# Fitting a nanobody to an ArnR1-like winged helix domain

A lone cysteine sits on one helix of this binding site, in the company of aromatic side chains, leucines and several acidic residues. The target is an ArnR1-like winged helix-turn-helix domain-containing protein from Archaeoglobaceae, and the binder is a nanobody. Every structure and binding effect described here is predicted by computer, not measured in a lab.

Target sequence: MEKVKMYKSVTHYGSFKILCILANQPARFTEIMFKSELSPSVLNKLLKDLMSLDILAKDGNNKYYLTKKGERILELLLQLYDSI

Starting nanobody: EVQLVESGGGLVQPGRSLTLSCAASGFTLSNRPMGWYRQAPGKQRELVALIVGSLTKYADSVKGRFTISRDNAKNSIYLQMNSLRPEDTALYYCAKLELIGPDPNDVDVDYWGQGTQVTVSS

Predicted starting complex, target first:
């Protein structure tokens, strides 16, 4: 796995939006798409990348949720955002 | 159904401390966004403190004196209020928040508690 690809996916603003949505509650694809205002193709790509990095996962009800790694990544992104 | 029940308010003298508690039911607190607000007589309700995961933020007027914390085992958040001043007199509300975007200050309130009164006077 290329580190540059991983970094680009994690730092994508759409990924930041996805993580913020999932911080509020687990959510299905259509709910994330509606709240994030991401296109289906962009959302699908970002979700696949974030799942491959173990930042988020899917439960038995097709709801995406933050893993413990995902919660830490979100916290770092929020701290970075707050520092600017 | 979501419920937020505040407790720990009361009448205290200036310079003293007080701890507010907020017990949540109807959802698991986890790392979800939560906050404390207050409303003084004749004023608008204002954010006092918020917590998202381990990130905490405070109103300038309380920074260094108040501390928000979370205890997931008790499904509760707390507000430790030190060095209380008469201007801290207000009805304090627990709130379940929703992040609108990446700015942790940019939140909507999902649910309000009923409030607990804090009165600081001689």
């Amino acid at each position: 796995m290329e580190k540059v690809k991983m970094y680009k996916s994690v730092t994508h603003y759409g990924s930041f939006k996805i993580l913020c949505i999932l911080a509020n509650q687990p959510a299905r694809f259509t709910e994330i798409m509606f709240k994030s205002e991401l296109s289906p193709s962009v959302l699908n790509k970002l979700l696949k990348d974030l799942m491959s990095l173990d930042i988020l996962a899917k439960d038995g009800n097709n709801k995406y949720y933050l893993t413990k790694k995902g919660e830490r990544i979100l916290e770092l992104l929020l701290q970075l955002y707050d520092s600017i | 159904e979501v419920q937020l029940v505040e407790s720990g308010g009361g009448l205290v003298q200036p310079g003293r401390s007080l701890t507010l508690s907020c017990a949540a039911s109807g959802f698991t607190l986890s790392n979800r966004p939560m906050g404390w607000y207050r409303q003084a007589p004749g004023k608008q309700r204002e954010l006092v403190a918020l917590i998202v995961g381990s990130l905490t933020k405070y109103a300038d007027s309380v920074k260094g004196r108040f501390t928000i914390s979370r205890d997931n085992a008790k499904n509760s958040i707390y507000l430790q209020m030190n060095s209380l001043r008469p201007e801290d007199t207000a009805l304090y509300y627990c709130a379940k928040l929703e992040l609108i975007g990446p700015d942790p200050n940019d939140v909507d309130v999902d649910y309000w508690g009923q409030g607990t009164q804090v009165t600081v006077s001689s």

Residues are numbered sequentially along each chain, not by an antibody scheme. All three of the nanobody's binding loops take part at the start. CDR1 reaches the target's E71, CDR2 lies along its E75, L78 and D82, and CDR3 meets its Y13, F16, C20, N24 and Y81. Each candidate is made from the current lead, the best design so far, and compared with it.

## K57V

The binder's K57, in CDR2, rests against the target's D82 and forms a salt bridge with it. A valine here is expected to reduce affinity. The model finds no reliable pose for this candidate, but losing the charge pair is a plausible cause.

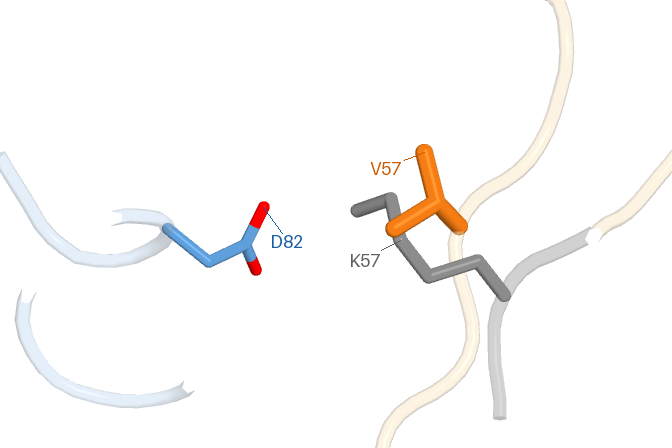
K57V beside the target's D82, with the old side chain in gray, the new one in orange and the target in blue. Here and below, any dashes link polar atoms that lie close in one sampled model; the description keeps to bonds found in a majority of the models.

## L55G

This replacement removes the side chain of L55, a CDR2 residue that leans on the target's L78. The candidate is less likely to bind, by the model. Its placement is uncertain, though glycine presumably gives up hydrophobic contact and loosens the loop.

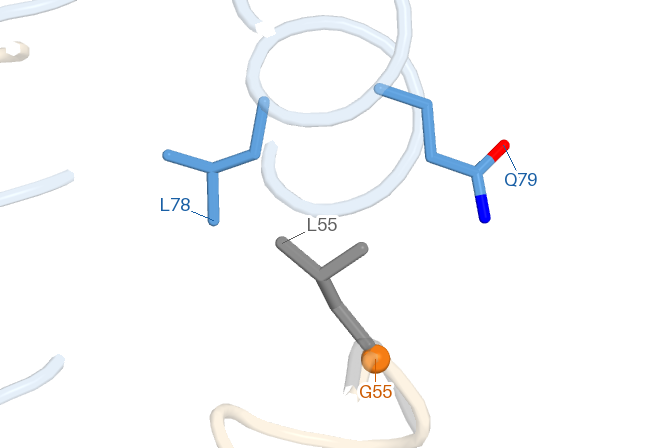
L55G laid onto the earlier design's pose, near the target's L78 and Q79.

## L99K + D103G

Both replacements fall in CDR3. The binder's L99 touches the target's C20 and makes a backbone hydrogen bond to N24, while its D103 lies against the target's Y81. Together the changes are expected to reduce affinity.

No dependable structure emerges. A charge beside the cysteine or a lost contact with the tyrosine could be responsible, and this candidate cannot separate the two.

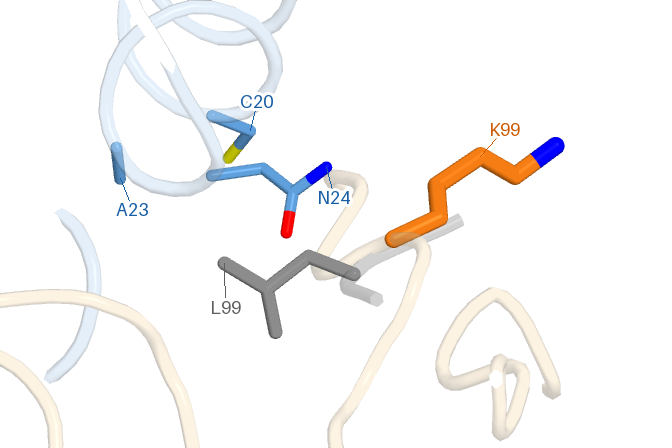
L99K with the target's C20, A23 and N24.

## L99Q

Here the binder's L99, the partner of the target's C20 and N24, changes alone to glutamine. By the model, binding becomes less likely, and the starting design remains the current lead. There is no trustworthy pose to inspect. Since glutamine is close to leucine in size, its polarity is the likelier problem.

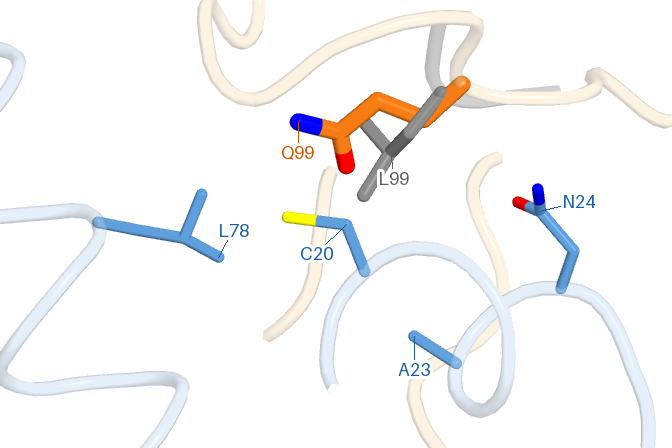
L99Q among the target's C20, A23, N24 and L78.

## G53L

G53 in the binder's CDR2 has no consistent contact with the target. Putting leucine there is expected to enhance affinity, and this candidate becomes the current lead.

The new side chain nestles against the target's E71, L74 and E75. It probably fills space that glycine leaves empty, meeting L74 and the carbon stems of the two glutamates. Even an acidic surface can offer nonpolar contact.

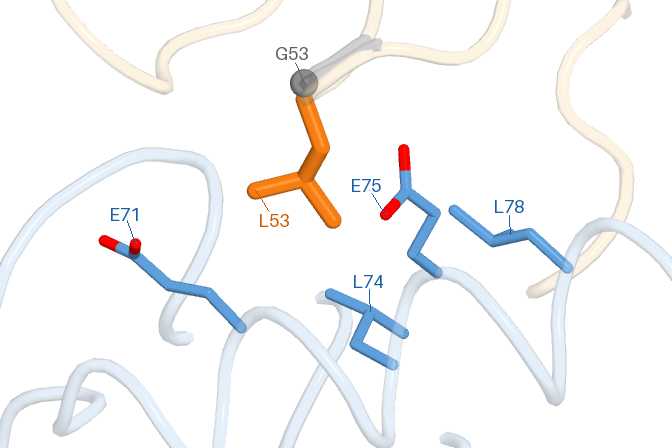
G53L with the target's E71, L74, E75 and L78.

## R32N + P102W

R32 in CDR1 only grazes the target from A23 to P26, whereas P102 in CDR3 sits against the target's Y13, F16 and Y81. With asparagine and tryptophan in their places, the model rates the nanobody less likely to bind.

N32 still brushes A23 and N24. W102 keeps F16 and Y81 but trades Y13 for the target's K17. The binder's L55 also gains contact with E75 and Q79, and its P104 with Y81, so added contacts do not guarantee a better prediction. Losing proline's rigidity may matter, but so may losing the arginine.

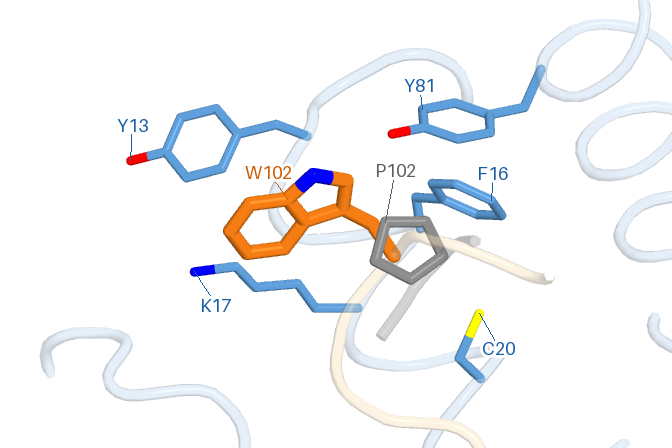
P102W with the target's Y13, F16, K17, C20 and Y81.

## L53F + L99R

Two binder leucines change: L53, which lies on the target's E71, L74 and E75, and L99, next to its C20 and N24. The expected result is a large reduction in affinity. The model cannot place this candidate with confidence. Phenylalanine may be too bulky for its spot, arginine may be too polar beside C20, or both.

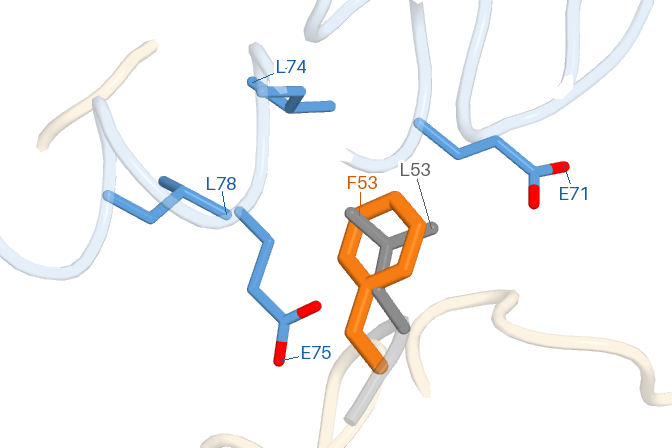
L53F near the target's E71, L74, E75 and L78.

## K57V + L99F

Valine replaces the binder's K57, which pairs with the target's D82, and phenylalanine replaces L99, by the target's C20 and N24. This combination is less likely to bind, according to the model.

F99 preserves both of leucine's interactions, while V57 has no lasting contact. New contacts from the binder's P33 to N24 and from its L55 to Q79 do not make up the difference. Given the result for K57V alone, the missing salt bridge is the main suspect.

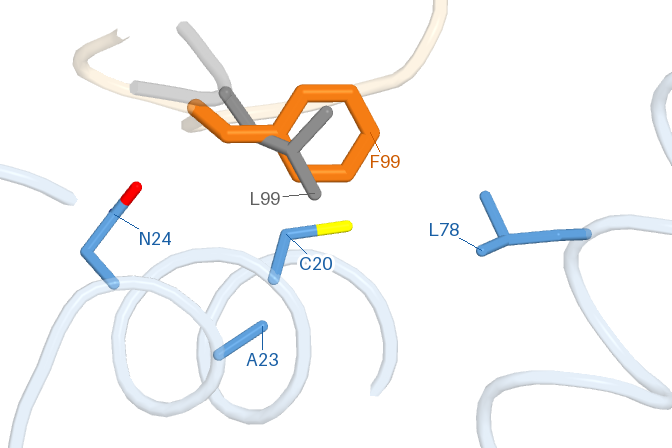
L99F with the target's C20, A23, N24 and L78.

## S54K + L99S

The binder's S54 hydrogen-bonds to the target's E75 through both backbone and side chain, and its L99 touches C20 and bonds to N24. Changing them to lysine and serine is expected to lower affinity.

Both backbone bonds survive. However, K54 lies against E75 without the side-chain hydrogen bond, and S99 no longer reaches C20. Either loss could explain the result, and the lysine forms no salt bridge in return.

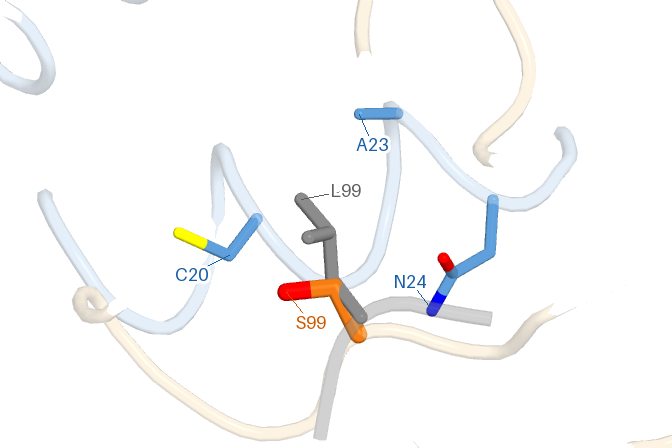
L99S beside the target's C20, A23 and N24.

## P104N

Asparagine takes the place of P104, a CDR3 residue in light contact with the target's L78, Y81 and D82. Predicted affinity is essentially unchanged, so the current lead keeps its proline. N104 makes no stable contact, while the binder's L55 settles against the target's E75 and Q79. Position 104 seems to contribute little in this arrangement of the loop.

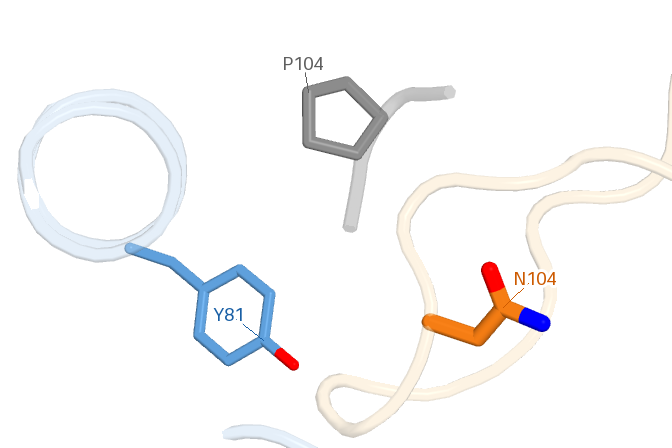
P104N near the target's Y81, with the old binder laid onto the new pose.

## R32Y + D103E

The binder's R32, which skims the target from A23 to P26, becomes tyrosine, and its D103, against the target's Y81, becomes glutamate. By the model, this candidate is far less likely to bind. Without a credible pose, contacts cannot explain the size of the drop or assign it to either replacement.

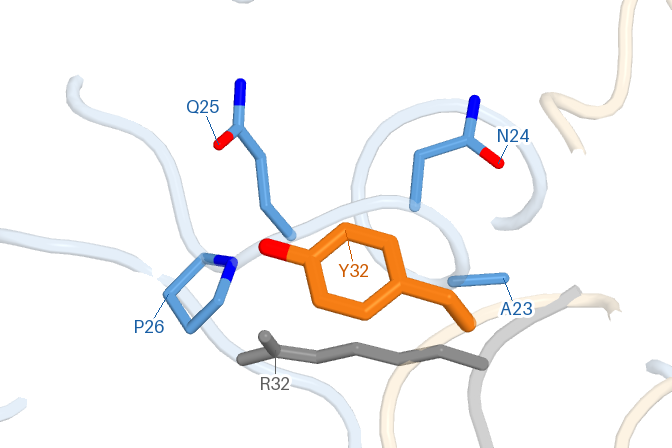
R32Y with the target's A23, N24, Q25 and P26.

## L99I

This candidate swaps the binder's L99, at the target's C20 and N24, for its isomer isoleucine. The model finds it about as likely to bind, and the current lead stays. I99 keeps the C20 contact and the backbone bond to N24, and the binder's L55 picks up the target's Q79. Either aliphatic shape appears to serve.

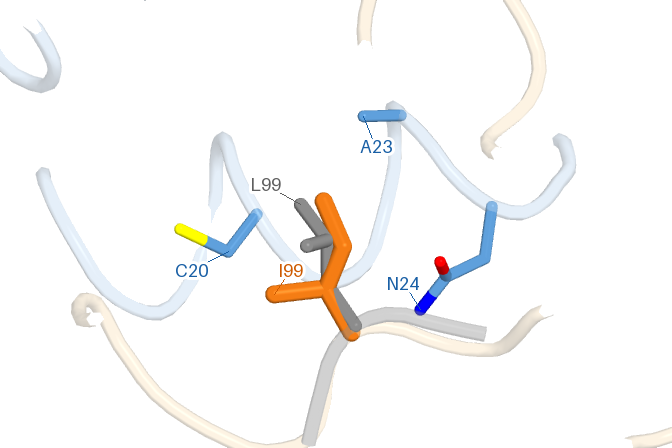
L99I next to the target's C20, A23 and N24.

## L53K

Lysine replaces the binder's L53 amid the target's E71, L74 and E75. Affinity is expected to fall, and the model settles on no clear pose. Although two glutamates are close by, this spot seems to favor leucine's nonpolar bulk over a complementary charge.

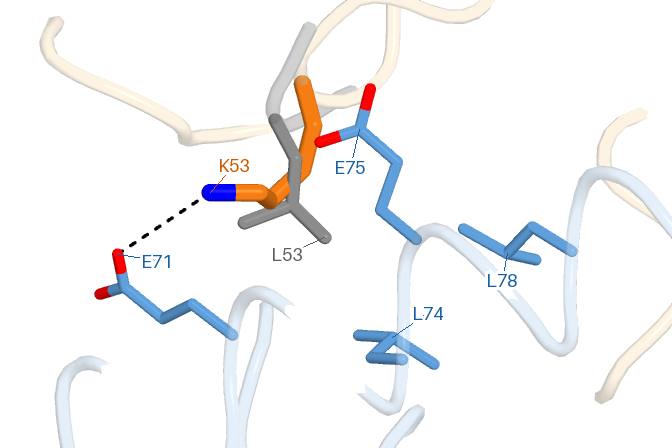
L53K among the target's E71, L74, E75 and L78.

## L55Y

In the current lead, the binder's L55 only brushes the target's E75, L78 and Q79. Tyrosine here makes binding more likely, by the model, and is carried forward alongside G53L.

Y55 lies across L78 and Q79 and reaches the target's D82, to which it hydrogen-bonds. The binder's V52 also regains contact with L78. Tyrosine probably suits this stretch because its ring covers the helix surface while its hydroxyl can bond to an acid.

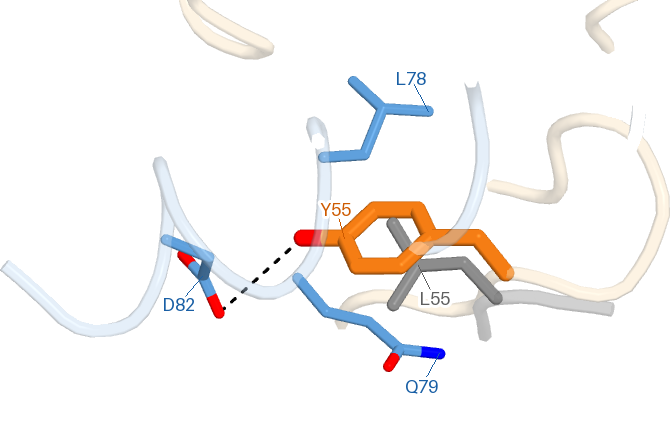
L55Y with the target's L78, Q79 and D82.

## G101P

G101 in CDR3, which makes glancing contact with the target's C20, becomes proline. This replacement is expected to reduce affinity.

P101 meets the target's K17 and I21. The binder's P104 gains F16 and L78, while its P102 loses F16. These contacts do not clearly explain the result, though proline may restrict a backbone that needs glycine's freedom.

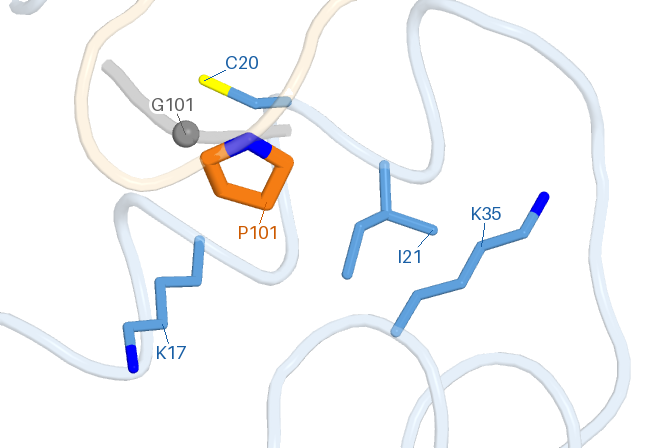
G101P with the target's K17, C20, I21 and K35.

## L99I + N105F

Isoleucine replaces the binder's L99, by the target's C20 and N24, and phenylalanine replaces N105, a CDR3 residue with no regular target contact. The pair is expected to enhance affinity, and both replacements join the current lead.

I99 holds the same contacts as leucine, while F105 settles against the target's L78, Y81 and D82. Neighbors adjust: the binder's P104 gains F16 and L78, its P102 stops resting on Y13 and F16, and its K57 closes in on D82. Because L99I alone makes little difference in an earlier lead, the new ring is the likelier source of the gain, although N105F is never tested alone.

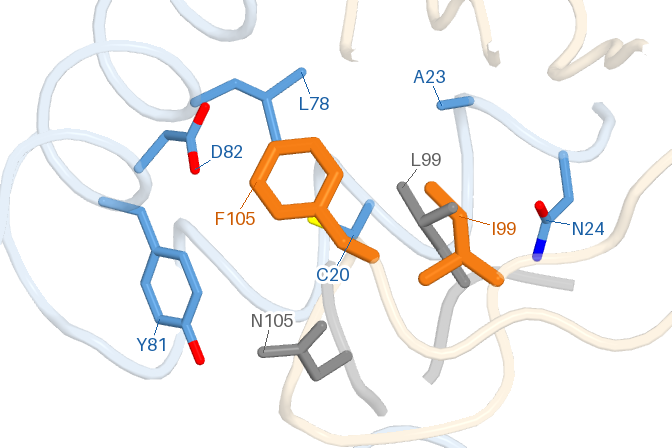
L99I + N105F with the target's C20, A23, N24, L78, Y81 and D82.

## Y55L

The binder's Y55 touches the target's L78, Q79 and D82 and hydrogen-bonds to the last of these. Returning it to leucine leaves the nanobody less likely to bind, by the model, so tyrosine stays.

L55 reaches only Q79. The binder's K57 also loses its close fit against D82, and its F105 slips off L78. This suggests that tyrosine supports its neighbors as well as making contacts of its own.

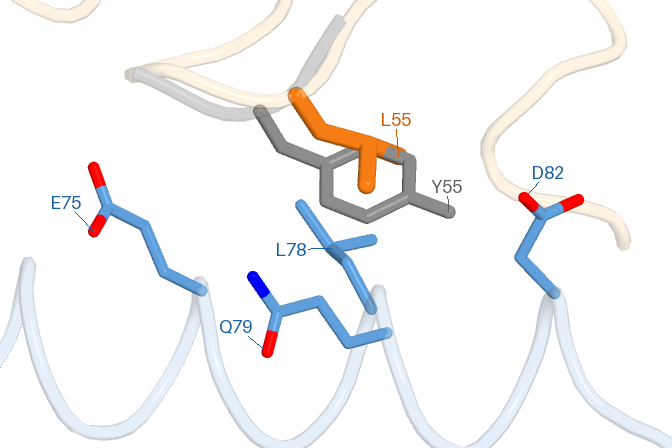
Y55L near the target's E75, L78, Q79 and D82.

## G53L + L55Y + L99I + N105F together

The best design overall carries these four replacements. By the model, it is far more likely to bind than the starting nanobody, though confidence in its predicted interface is only moderate.

Final nanobody: EVQLVESGGGLVQPGRSLTLSCAASGFTLSNRPMGWYRQAPGKQRELVALIVLSYTKYADSVKGRFTISRDNAKNSIYLQMNSLRPEDTALYYCAKLEIIGPDPFDVDVDYWGQGTQVTVSS

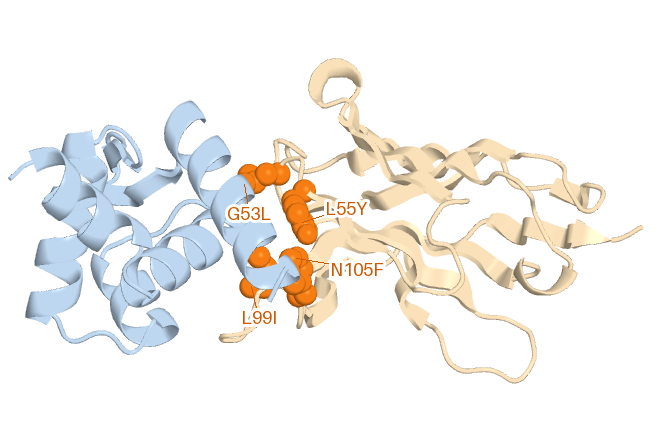
The whole final complex, with the target in pale blue, the binder in pale orange and the side chains that differ from the start as orange spheres.

## What this target wants from a binder

The predictions favor covering the target's helix from E71 to D82 with nonpolar side chains, flanked by polar partners for its acids. Leucine at binder position 53 fits against E71, L74 and E75. The binder's V52, Y55, P104 and F105 gather around the target's L78, with the aromatic rings at 55 and 105 extending to D82. For polar contacts, the binder's N31 bonds to E71, its S54 to E75, and its Y55 and positively charged K57 to D82.

Beside the target's C20, the model favors leucine or isoleucine at binder position 99, with a backbone bond to N24. Elsewhere in CDR3, E98 forms a salt bridge with the target's K35, P102 makes a backbone bond to its Y13, and D103 rests on its Y81.

The predictions argue against removing the charge at binder position 57, shrinking 55, placing lysine at 53 or proline at 101, and making 99 polar. Changes at 32, 54, 102 and 103 also call for caution, though they appear only in pairs and their individual effects remain unknown.